Engineer: The target is a cold-shock protein from Sphingomonas: MANFGKITTFDVAKGAGMIQPEKGGNPLRFERSALKWDRSDDPSADQRLTYDDGKDANGNACAVNVQPT

The starting binder is an antibody Fv: VH: EVQLQESGPGLVQPSQSLSITCTVSGFSLTKNSIHWVRQSPGKGLEWLGVIDADGDTTYNAAFISRLSISKDNSKSQVFFKMNSLQTNDTAIYFCVRRDGLDVPIVYWGQGTLVTVSA VL: DVLMTQTPLSLPVSLGDQASISCRSSQTYVDPDFPALLEWYLQKPGQSPKLLIYKTSNRASGVPDRFSGSGSGTDFTLKISRVEAADLGVYYCFQRWQLPYTFGGGTKLEIK

Structure prediction before any mutation:
């Protein structure tokens, strides 16, 4: 079952951003490398995306395989 | 100049549907999201949902069963439809443009009053 | 849902006073790199809300530096140094870090 969320923050210098799960709960960090992005455009504000649940190197929850819907 | 203008029915009877059109100018709906917010004496300000630049919608779960947002990019119009209105749905309804990931630019329409009365 | 509780409901001031408005969230947000997406709006009578503060502490364009926002975790504050007549109205906090987005109940800043 796919997870849906919205990107509301992306910091180019840090190469990271935040996704808000549509079903609620804490926002999830994602790294630029998690974007499965075949477009030349950067993500837009409030853009709806799909993602998978993941863990970073410290064991914190993050989003991976982030894709346009 | 950025403008958003809501056009709604004013008065609605209970159990009927509400349709509001937000007509925008000075920006493109293909590059901006449009949020809907209402303001009522009983509940204050409530966020209802958003339609993104690609036309995908996210709704407040409290309204998802009766709310539909759509748009026509070529007409610069966003459409808000809510079914099964009751008296506690009386509110001023706003469309709101948001732009920018890091530094938000936020424009509110003037709002349209919808009164639900038997 | 994240409940946003504002205090006080009404804040009477004299012109030139400092004003302080509190917003408390029912759920905490902490991230070392990304501030809470907490906004402050002012709504003057008969007008739509206008953005004052975004990301907890950043002033929106055209907002005077006598407005300052701060906070973390569950506690957020808007301070206004030297209140002017143009500052009177209802202030709302708004959280955008968790869906559905939610507003505080408002604080009316008024002349005592």
């Amino acid at each position: 079952m796919a997870n849906f969320g919205k990107i509301t923050t992306f910091d180019v210098a840090k190469g990271a951003g935040m996704i808000q799960p549509e079903k609620g709960g804490n926002p999830l960090r994602f790294e630029r490398s998690a974007l499965k992005w075949d477009r030349s455009d950067d993500p837009s504000a409030d853009q709806r995306l799909t993602y998978d649940d993941g863990k970073d190197a410290n064991g914190n929850a993050c989003a991976v395989n982030v894709q346009p819907t | 100049e950025v403008q958003l203008q809501e056009s709604g029915p004013g008065l609605v009877q209970p159990s009927q549907s509400l349709s509001i059109t937000c007509t925008v100018s000075g920006f493109s709906l293909t590059k901006n999201s449009i949020h809907w917010v209402r303001q009522s004496p009983g509940k204050g300000l409530e966020w209802l949902g958003v339609i993104d630049a690609d036309g995908d919608t996210t709704y407040n779960a409290a309204f998802i069963s009766r709310l539909s947002i759509s748009k026509d990019n070529s007409k610069s119009q966003v459409f808000f439809k809510m079914n099964s209105l009751q008296t506690n749905d009386t509110a001023i309804y706003f469309c709101v443009r948001r732009d920018g990931l890091d530094v938000p630019i936020v424009y509110w329409g003037q709002g349209t009053l919808v009164t639900v009365s038997a | 849902d994240v409940l946003m509780t504002q205090t006080p409901l009404s804040l009477p001031v004299s012109l030139g006073d400092q004003a302080s408005i509190s917003c408390r969230s029912s759920q905490t947000y902490v991230d070392p790199d990304f501030p809470a997406l907490l906004e402050w709006y002012l709504q003057k009578p008969g007008q739509s809300p206008k953005l004052l503060i975004y990301k907890t502490s950043n002033r929106a364009s055209g907002v005077p530096d006598r407005f300052s926002g701060s906070g973390s975790g569950t506690d957020f504050t808007l301070k206004i140094s030297r209140v002017e007549a143009a500052d009177l109205g209802v202030y709302y906090c708004f959280q955008r870090w968790q869906l559905p987005y939610t507003f505080g109940g408002g604080t009316k800043l008024e002349i005592k």

How does it sit?

Analyst: Every structure and binding effect we discuss is computed, not measured. HC and LC mark the binder's heavy and light chains, unprefixed residues are the target's, and numbering runs sequentially along each chain.

Target Asp46 takes hydrogen bonds from HC Ser33 and HC His35 and a salt bridge from LC Arg96. HC Leu101, in CDR-H3, rests against Thr8, Ser44 and Ala45, while LC Phe34, in CDR-L1, lies across the target's strands. CDR-L3 runs along Gln20, Glu22 and Gly25. This design is our reference until something beats it.

Engineer: If we make HC Asp52→Asn, HC Thr58→Arg and LC Trp97→Asn in the first trial, do we lose affinity?

Analyst: Yes, predicted affinity falls sharply. HC Asp52 hydrogen-bonds to the Arg48 backbone, HC Thr58 bonds to Lys6 and Glu22, and LC Trp97 grazes Gln20 and Pro27. Arginine beside Lys6 may be repelled, but the variant has no reliable pose, and no swap can be singled out.

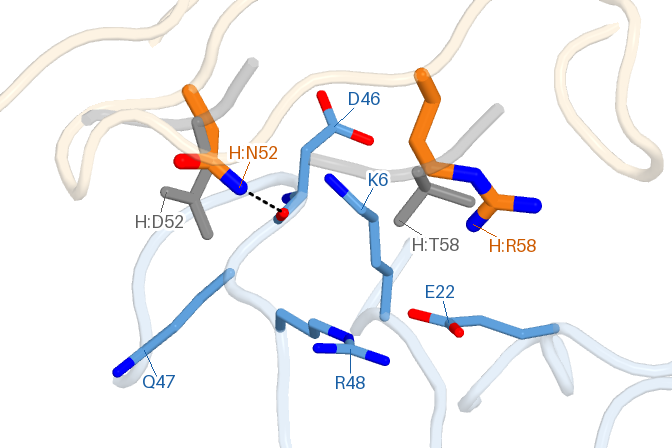
HC Thr58→Arg and HC Asp52→Asn near Lys6, Glu22 and Arg48, with old side chains gray, new ones orange and target residues blue. The close-ups each come from a single predicted structure, whose polar contacts are dashed; some don't hold up in repeat predictions, and the text doesn't count them.

Engineer: How does LC Phe34→Val affect the thermodynamic favourability of binding?

Analyst: It goes far down in the prediction. The ring covers Thr9, Asp11, Ala16, Gly17 and Met18. Valine is probably too short to span that patch, though the variant cannot be placed confidently.

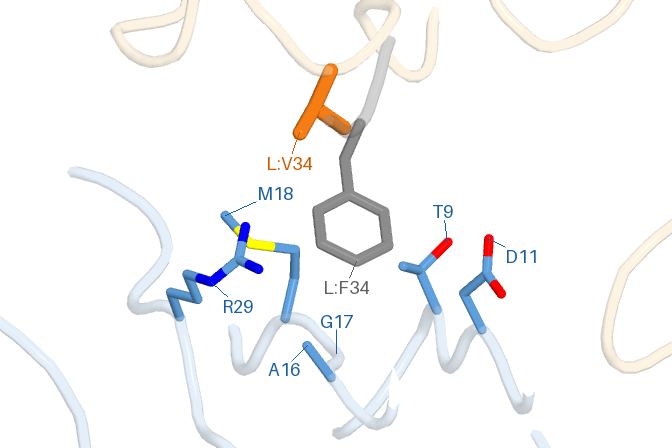
LC Phe34→Val laid onto the reference pose, near Thr9, Ala16 and Met18.

Engineer: Up, down, or flat: binding after HC Thr58→Ser?

Analyst: Flat, as modelled. Serine loses the packing against Lys6 and Glu22 but keeps the hydrogen bonds, suggesting the methyl group adds little. The reference keeps threonine.

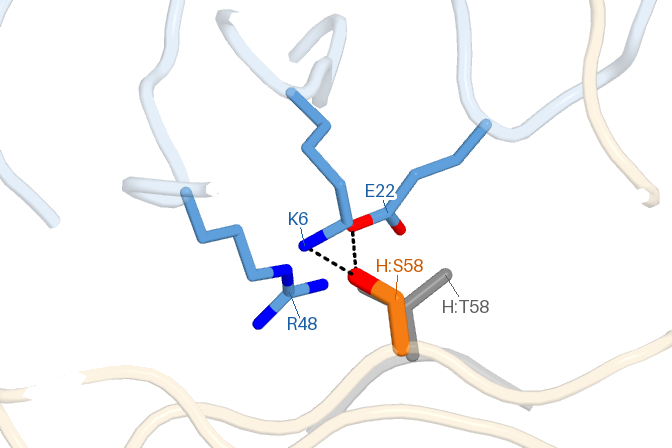
HC Thr58→Ser beside Lys6 and Glu22.

Engineer: Is the variant with HC Asp54→Tyr and LC Tyr29→Thr a weaker or stronger partner?

Analyst: Apparently neither, by the prediction, so the reference stands. HC position 54, in CDR-H2, trades a salt bridge with Arg39 for packing against Gln47. LC position 29 gives up its packing on Pro27 and only brushes that loop.

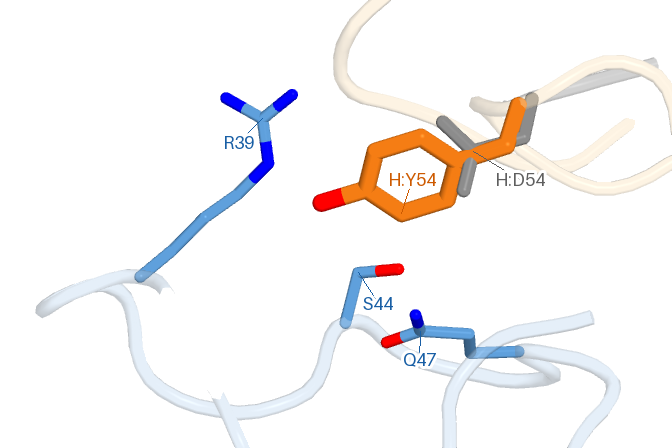
HC Asp54→Tyr near Arg39, Ser44 and Gln47.

Engineer: Is HC Asp54→Tyr alone predicted to strengthen or weaken binding?

Analyst: It is predicted to strengthen it, and becomes the reference. Gln47 packing again replaces the salt bridge, while HC Leu101 gains Pro43, and LC Asp33 and LC Phe34 settle against Arg29. The previous trial's LC Tyr29→Thr probably cancels this benefit by taking a ring off Pro27.

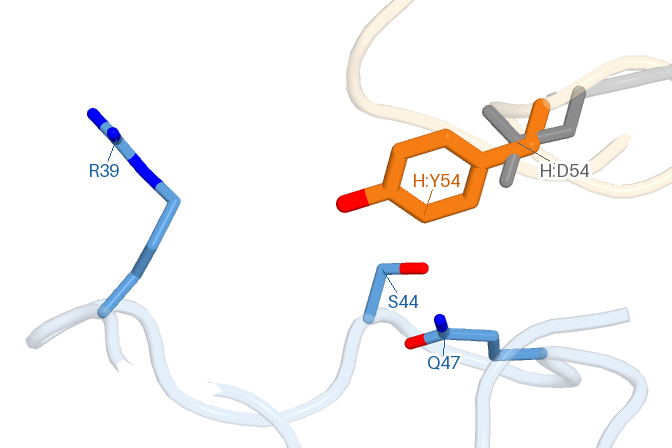
HC Asp54→Tyr alone, with Arg39, Ser44 and Gln47.

Engineer: If we make HC His35→Leu, do we lose affinity?

Analyst: Yes, computed affinity falls. Leucine cannot supply histidine's hydrogen bond to Asp46. HC Val50 now touches that aspartate, but nonpolar contact is likely a poor substitute around a carboxylate.

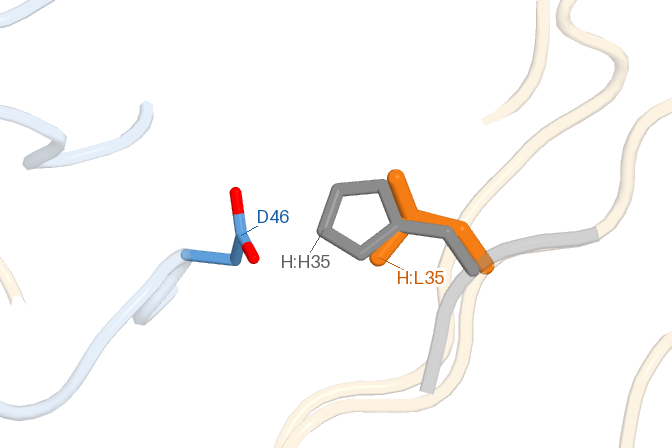
HC His35→Leu beside Asp46.

Engineer: How is the favourability of binding affected by HC Asp56→Tyr, LC Phe34→Arg and LC Arg96→His?

Analyst: It is predicted to drop steeply. The swaps put at risk HC Asp56's hydrogen bond to Thr69, the aromatic cover over the strands and the Asp46 salt bridge. No trustworthy pose emerges, and their effects cannot be separated.

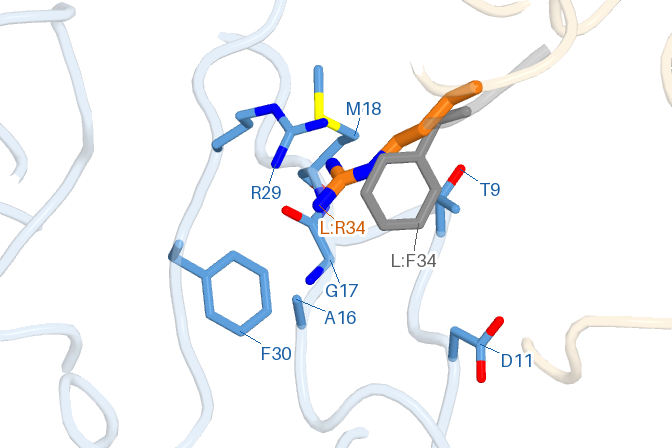
LC Phe34→Arg laid onto the reference pose, near Asp11, Met18 and Arg29.

Engineer: Up, down, or flat after HC Leu101→Arg, LC Pro32→Glu and LC Leu37→Gly?

Analyst: Far down, as computed. In the reference, HC Leu101 nestles between the Ile7–Phe10 strand and the Pro43–Ala45 loop, LC Leu37 meets Thr8, and LC Pro32 skims Arg29. Burying a charge and removing packing could both hurt, but the variant's placement is uncertain.

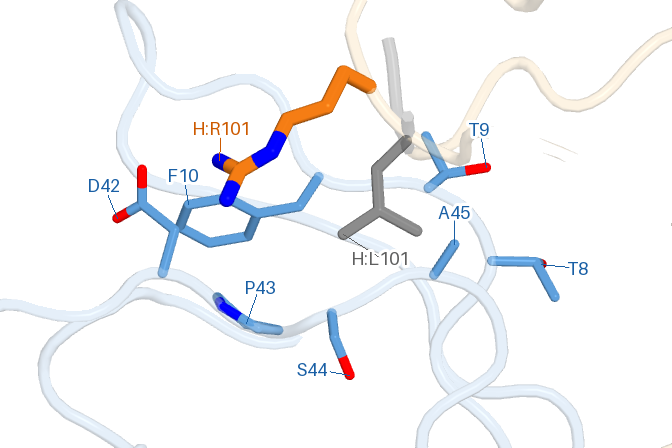
HC Leu101→Arg laid onto the reference pose, near Phe10, Pro43 and Ala45.

Engineer: Do HC Ser33→Asp, HC Tyr54→Pro and LC Leu99→Ile make a weaker or stronger partner?

Analyst: Much weaker, the prediction suggests, with no dependable pose. An acid replacing the serine may repel Asp46, and proline removes the ring lying against Gln47. LC Leu99's fit against Glu22 could change too.

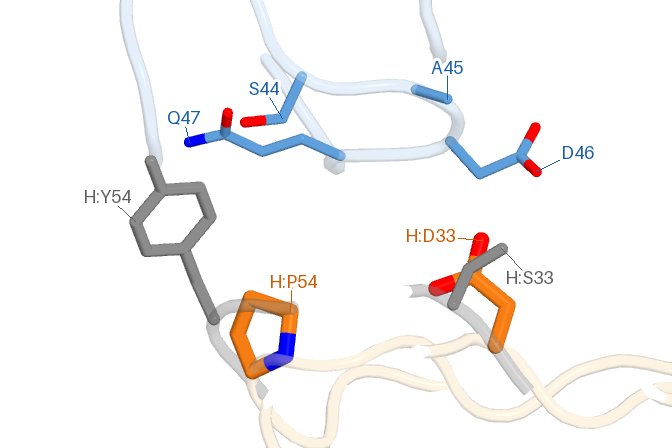
HC Ser33→Asp and HC Tyr54→Pro near Asp46 and Gln47.

Engineer: Are HC Asp99→Ala, LC Pro32→Gln and LC Leu99→Asn predicted to strengthen or weaken binding?

Analyst: They are predicted to strengthen it, and all enter the reference. Where leucine simply leans on Glu22, LC Asn99 hydrogen-bonds to that residue's backbone, packs against Gln20 and bonds to it through its own backbone. The other swapped positions have little target contact before or after. HC Leu101 gains backbone hydrogen bonds with Thr9 and Phe10, while HC Thr58 loses its bonds to Lys6 and Glu22. This trial cannot divide the credit.

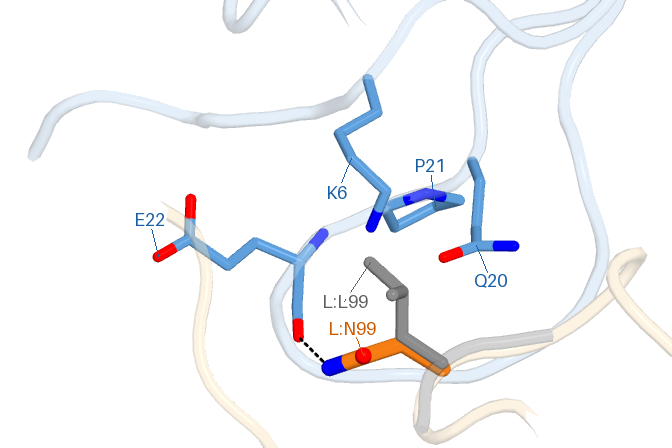
LC Leu99→Asn beside Gln20 and Glu22.

Engineer: If we make LC Gln98→Thr and LC Tyr101→Gln, do we lose affinity?

Analyst: No, we gain predicted affinity, and both carry forward. LC Thr98 replaces packing on Gly25 with a hydrogen bond to its backbone, while LC Gln101 largely gives up tyrosine's contact with Gln20. Thr9 gains packing from LC Leu37 and a hydrogen bond from LC Lys55. The gains seem to outweigh HC Leu101 leaving Thr8 and HC Asp102 approaching the like-charged Asp11.

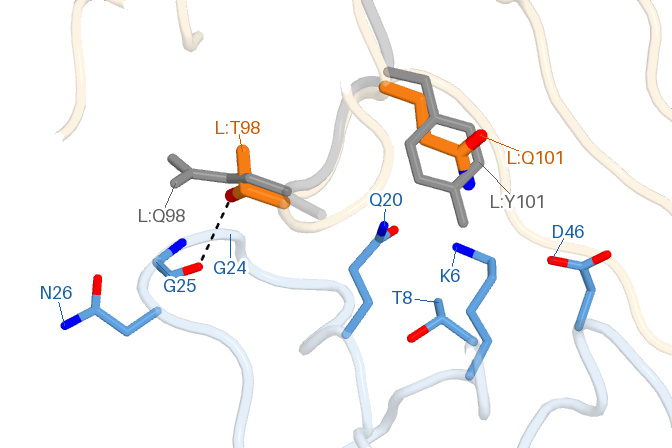
LC Tyr101→Gln and LC Gln98→Thr near Gln20 and Gly25.

Engineer: What happens to the favourability of binding with HC Leu101→Phe, LC Leu37→Phe and LC Asn99→Thr?

Analyst: It goes far down in the model. HC Phe101 leaves leucine's niche for Lys6, Thr8 and Gln20, perhaps because it is too bulky. LC Phe37 keeps Thr8 but loses Thr9, and LC Thr99 loses the Glu22 backbone bond. Heavy-chain packing on Asp46, Gln47 and Glu22 also loosens. Any of these swaps could contribute.

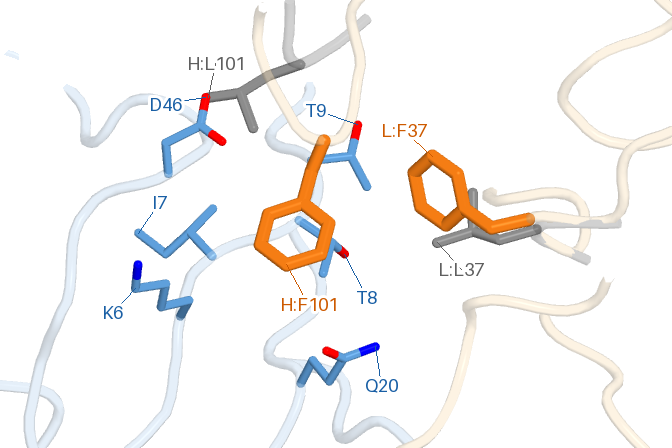
HC Leu101→Phe and LC Leu37→Phe near Lys6, Thr8 and Gln20, with the old binder laid onto the new pose.

Engineer: Up, down, or flat after HC Tyr54→Trp and HC Leu101→Ile?

Analyst: Down, as predicted. HC Trp54 keeps Gln47 and adds Ser44, but HC Ile101 loses Pro43, Ser44 and the backbone bond with Phe10. Branching nearer the backbone may fit less well here, though tryptophan could share the blame.

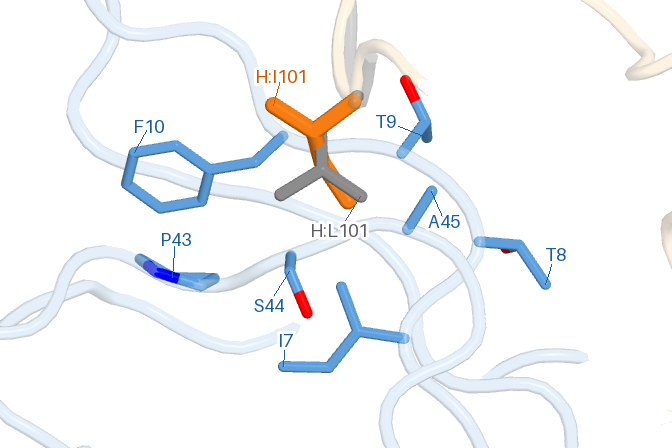
HC Leu101→Ile among Phe10, Pro43 and Ser44.

Engineer: Is the LC Asn99→Leu variant a weaker or stronger partner?

Analyst: Far weaker, it appears from the model. Leucine still lies against Gln20 and Glu22, but the Glu22 backbone bond disappears, as does LC Thr98's bond to Gly25. LC Arg96 also nears the positive Lys6, and new hydrogen bonds to Gln20 apparently cannot compensate. This reversal isolates asparagine's value, which may lie in holding CDR-L3 in place.

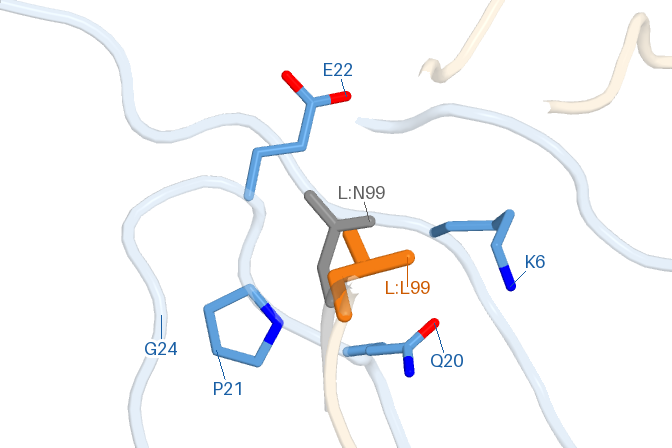
LC Asn99→Leu beside Gln20 and Glu22.

Engineer: Are HC Ser33→His and LC Arg96→Val predicted to strengthen or weaken binding?

Analyst: They are predicted to weaken it greatly. HC His33 keeps serine's contacts with Asp46, but LC Val96 loses the salt bridge there and the bond to the Thr8 backbone. HC Leu101 also loses its backbone bonds and Phe10 packing, although LC Asp33 gains a salt bridge with Lys14. Losing arginine is the likelier cause, but neither swap is isolated.

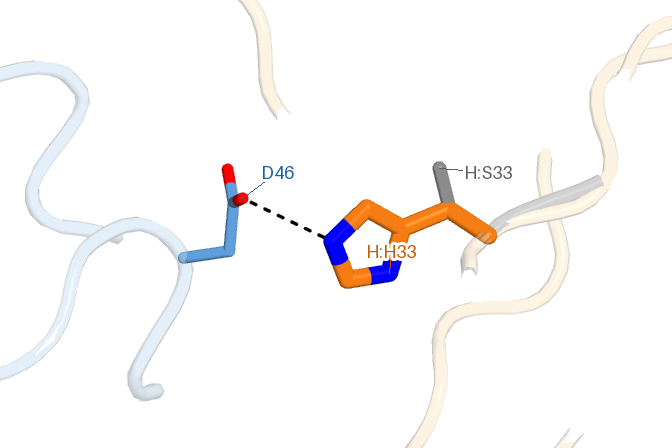
HC Ser33→His beside Asp46, with the old binder laid onto the new pose.

Engineer: If we make HC Thr57→Ile, do we lose affinity?

Analyst: No, predicted affinity is kept, and the reference stays. Threonine only grazes Glu22 and Arg48, and isoleucine only Arg48, so this position seems peripheral.

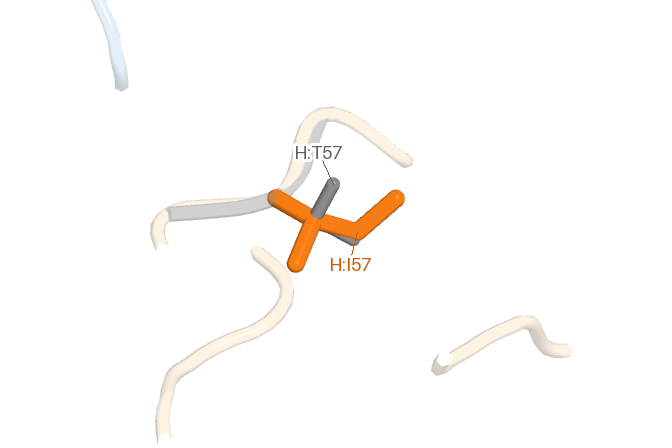
HC Thr57→Ile, with no target residue close enough to draw.

Engineer: Which design is best overall?

Analyst: The current reference, predicted to bind far better than the start: VH: EVQLQESGPGLVQPSQSLSITCTVSGFSLTKNSIHWVRQSPGKGLEWLGVIDAYGDTTYNAAFISRLSISKDNSKSQVFFKMNSLQTNDTAIYFCVRRAGLDVPIVYWGQGTLVTVSA VL: DVLMTQTPLSLPVSLGDQASISCRSSQTYVDQDFPALLEWYLQKPGQSPKLLIYKTSNRASGVPDRFSGSGSGTDFTLKISRVEAADLGVYYCFQRWTNPQTFGGGTKLEIK

It carries HC Asp54→Tyr, HC Asp99→Ala, LC Pro32→Gln, LC Gln98→Thr, LC Leu99→Asn and LC Tyr101→Gln, and its interface is modelled with confidence.

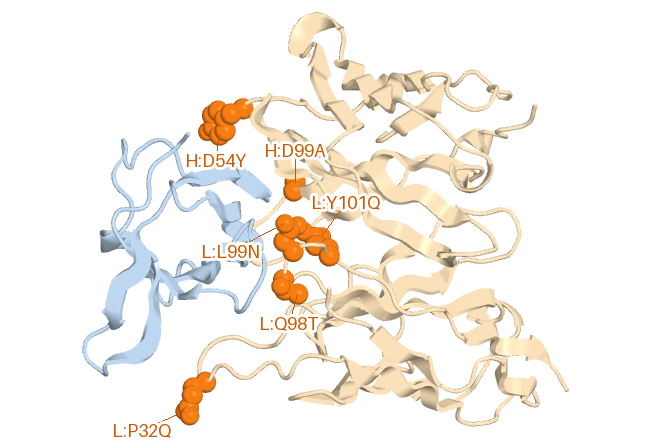
The final complex, with the target pale blue, the binder pale orange and changed side chains as orange spheres.

Engineer: What does this target want from a binder?

Analyst: The predictions favour polar partners around Asp46: HC Ser33, HC His35 and the positive LC Arg96. They favour aromatic rings at LC Phe34 across the strands, HC Tyr54 against Gln47 and probably LC Tyr29 on Pro27. In CDR-L3 they favour small polar side chains that reach the target's backbone, clearly LC Asn99 and possibly LC Thr98. HC Leu101 appears well shaped for the niche between Phe10 and Pro43.

They argue against shrinking LC Phe34 or putting leucine at HC position 35 or LC position 99. On the less direct evidence of combined swaps, they also discourage an acid beside Asp46, removing LC Arg96's charge, and charged, bulkier or beta-branched replacements for HC Leu101.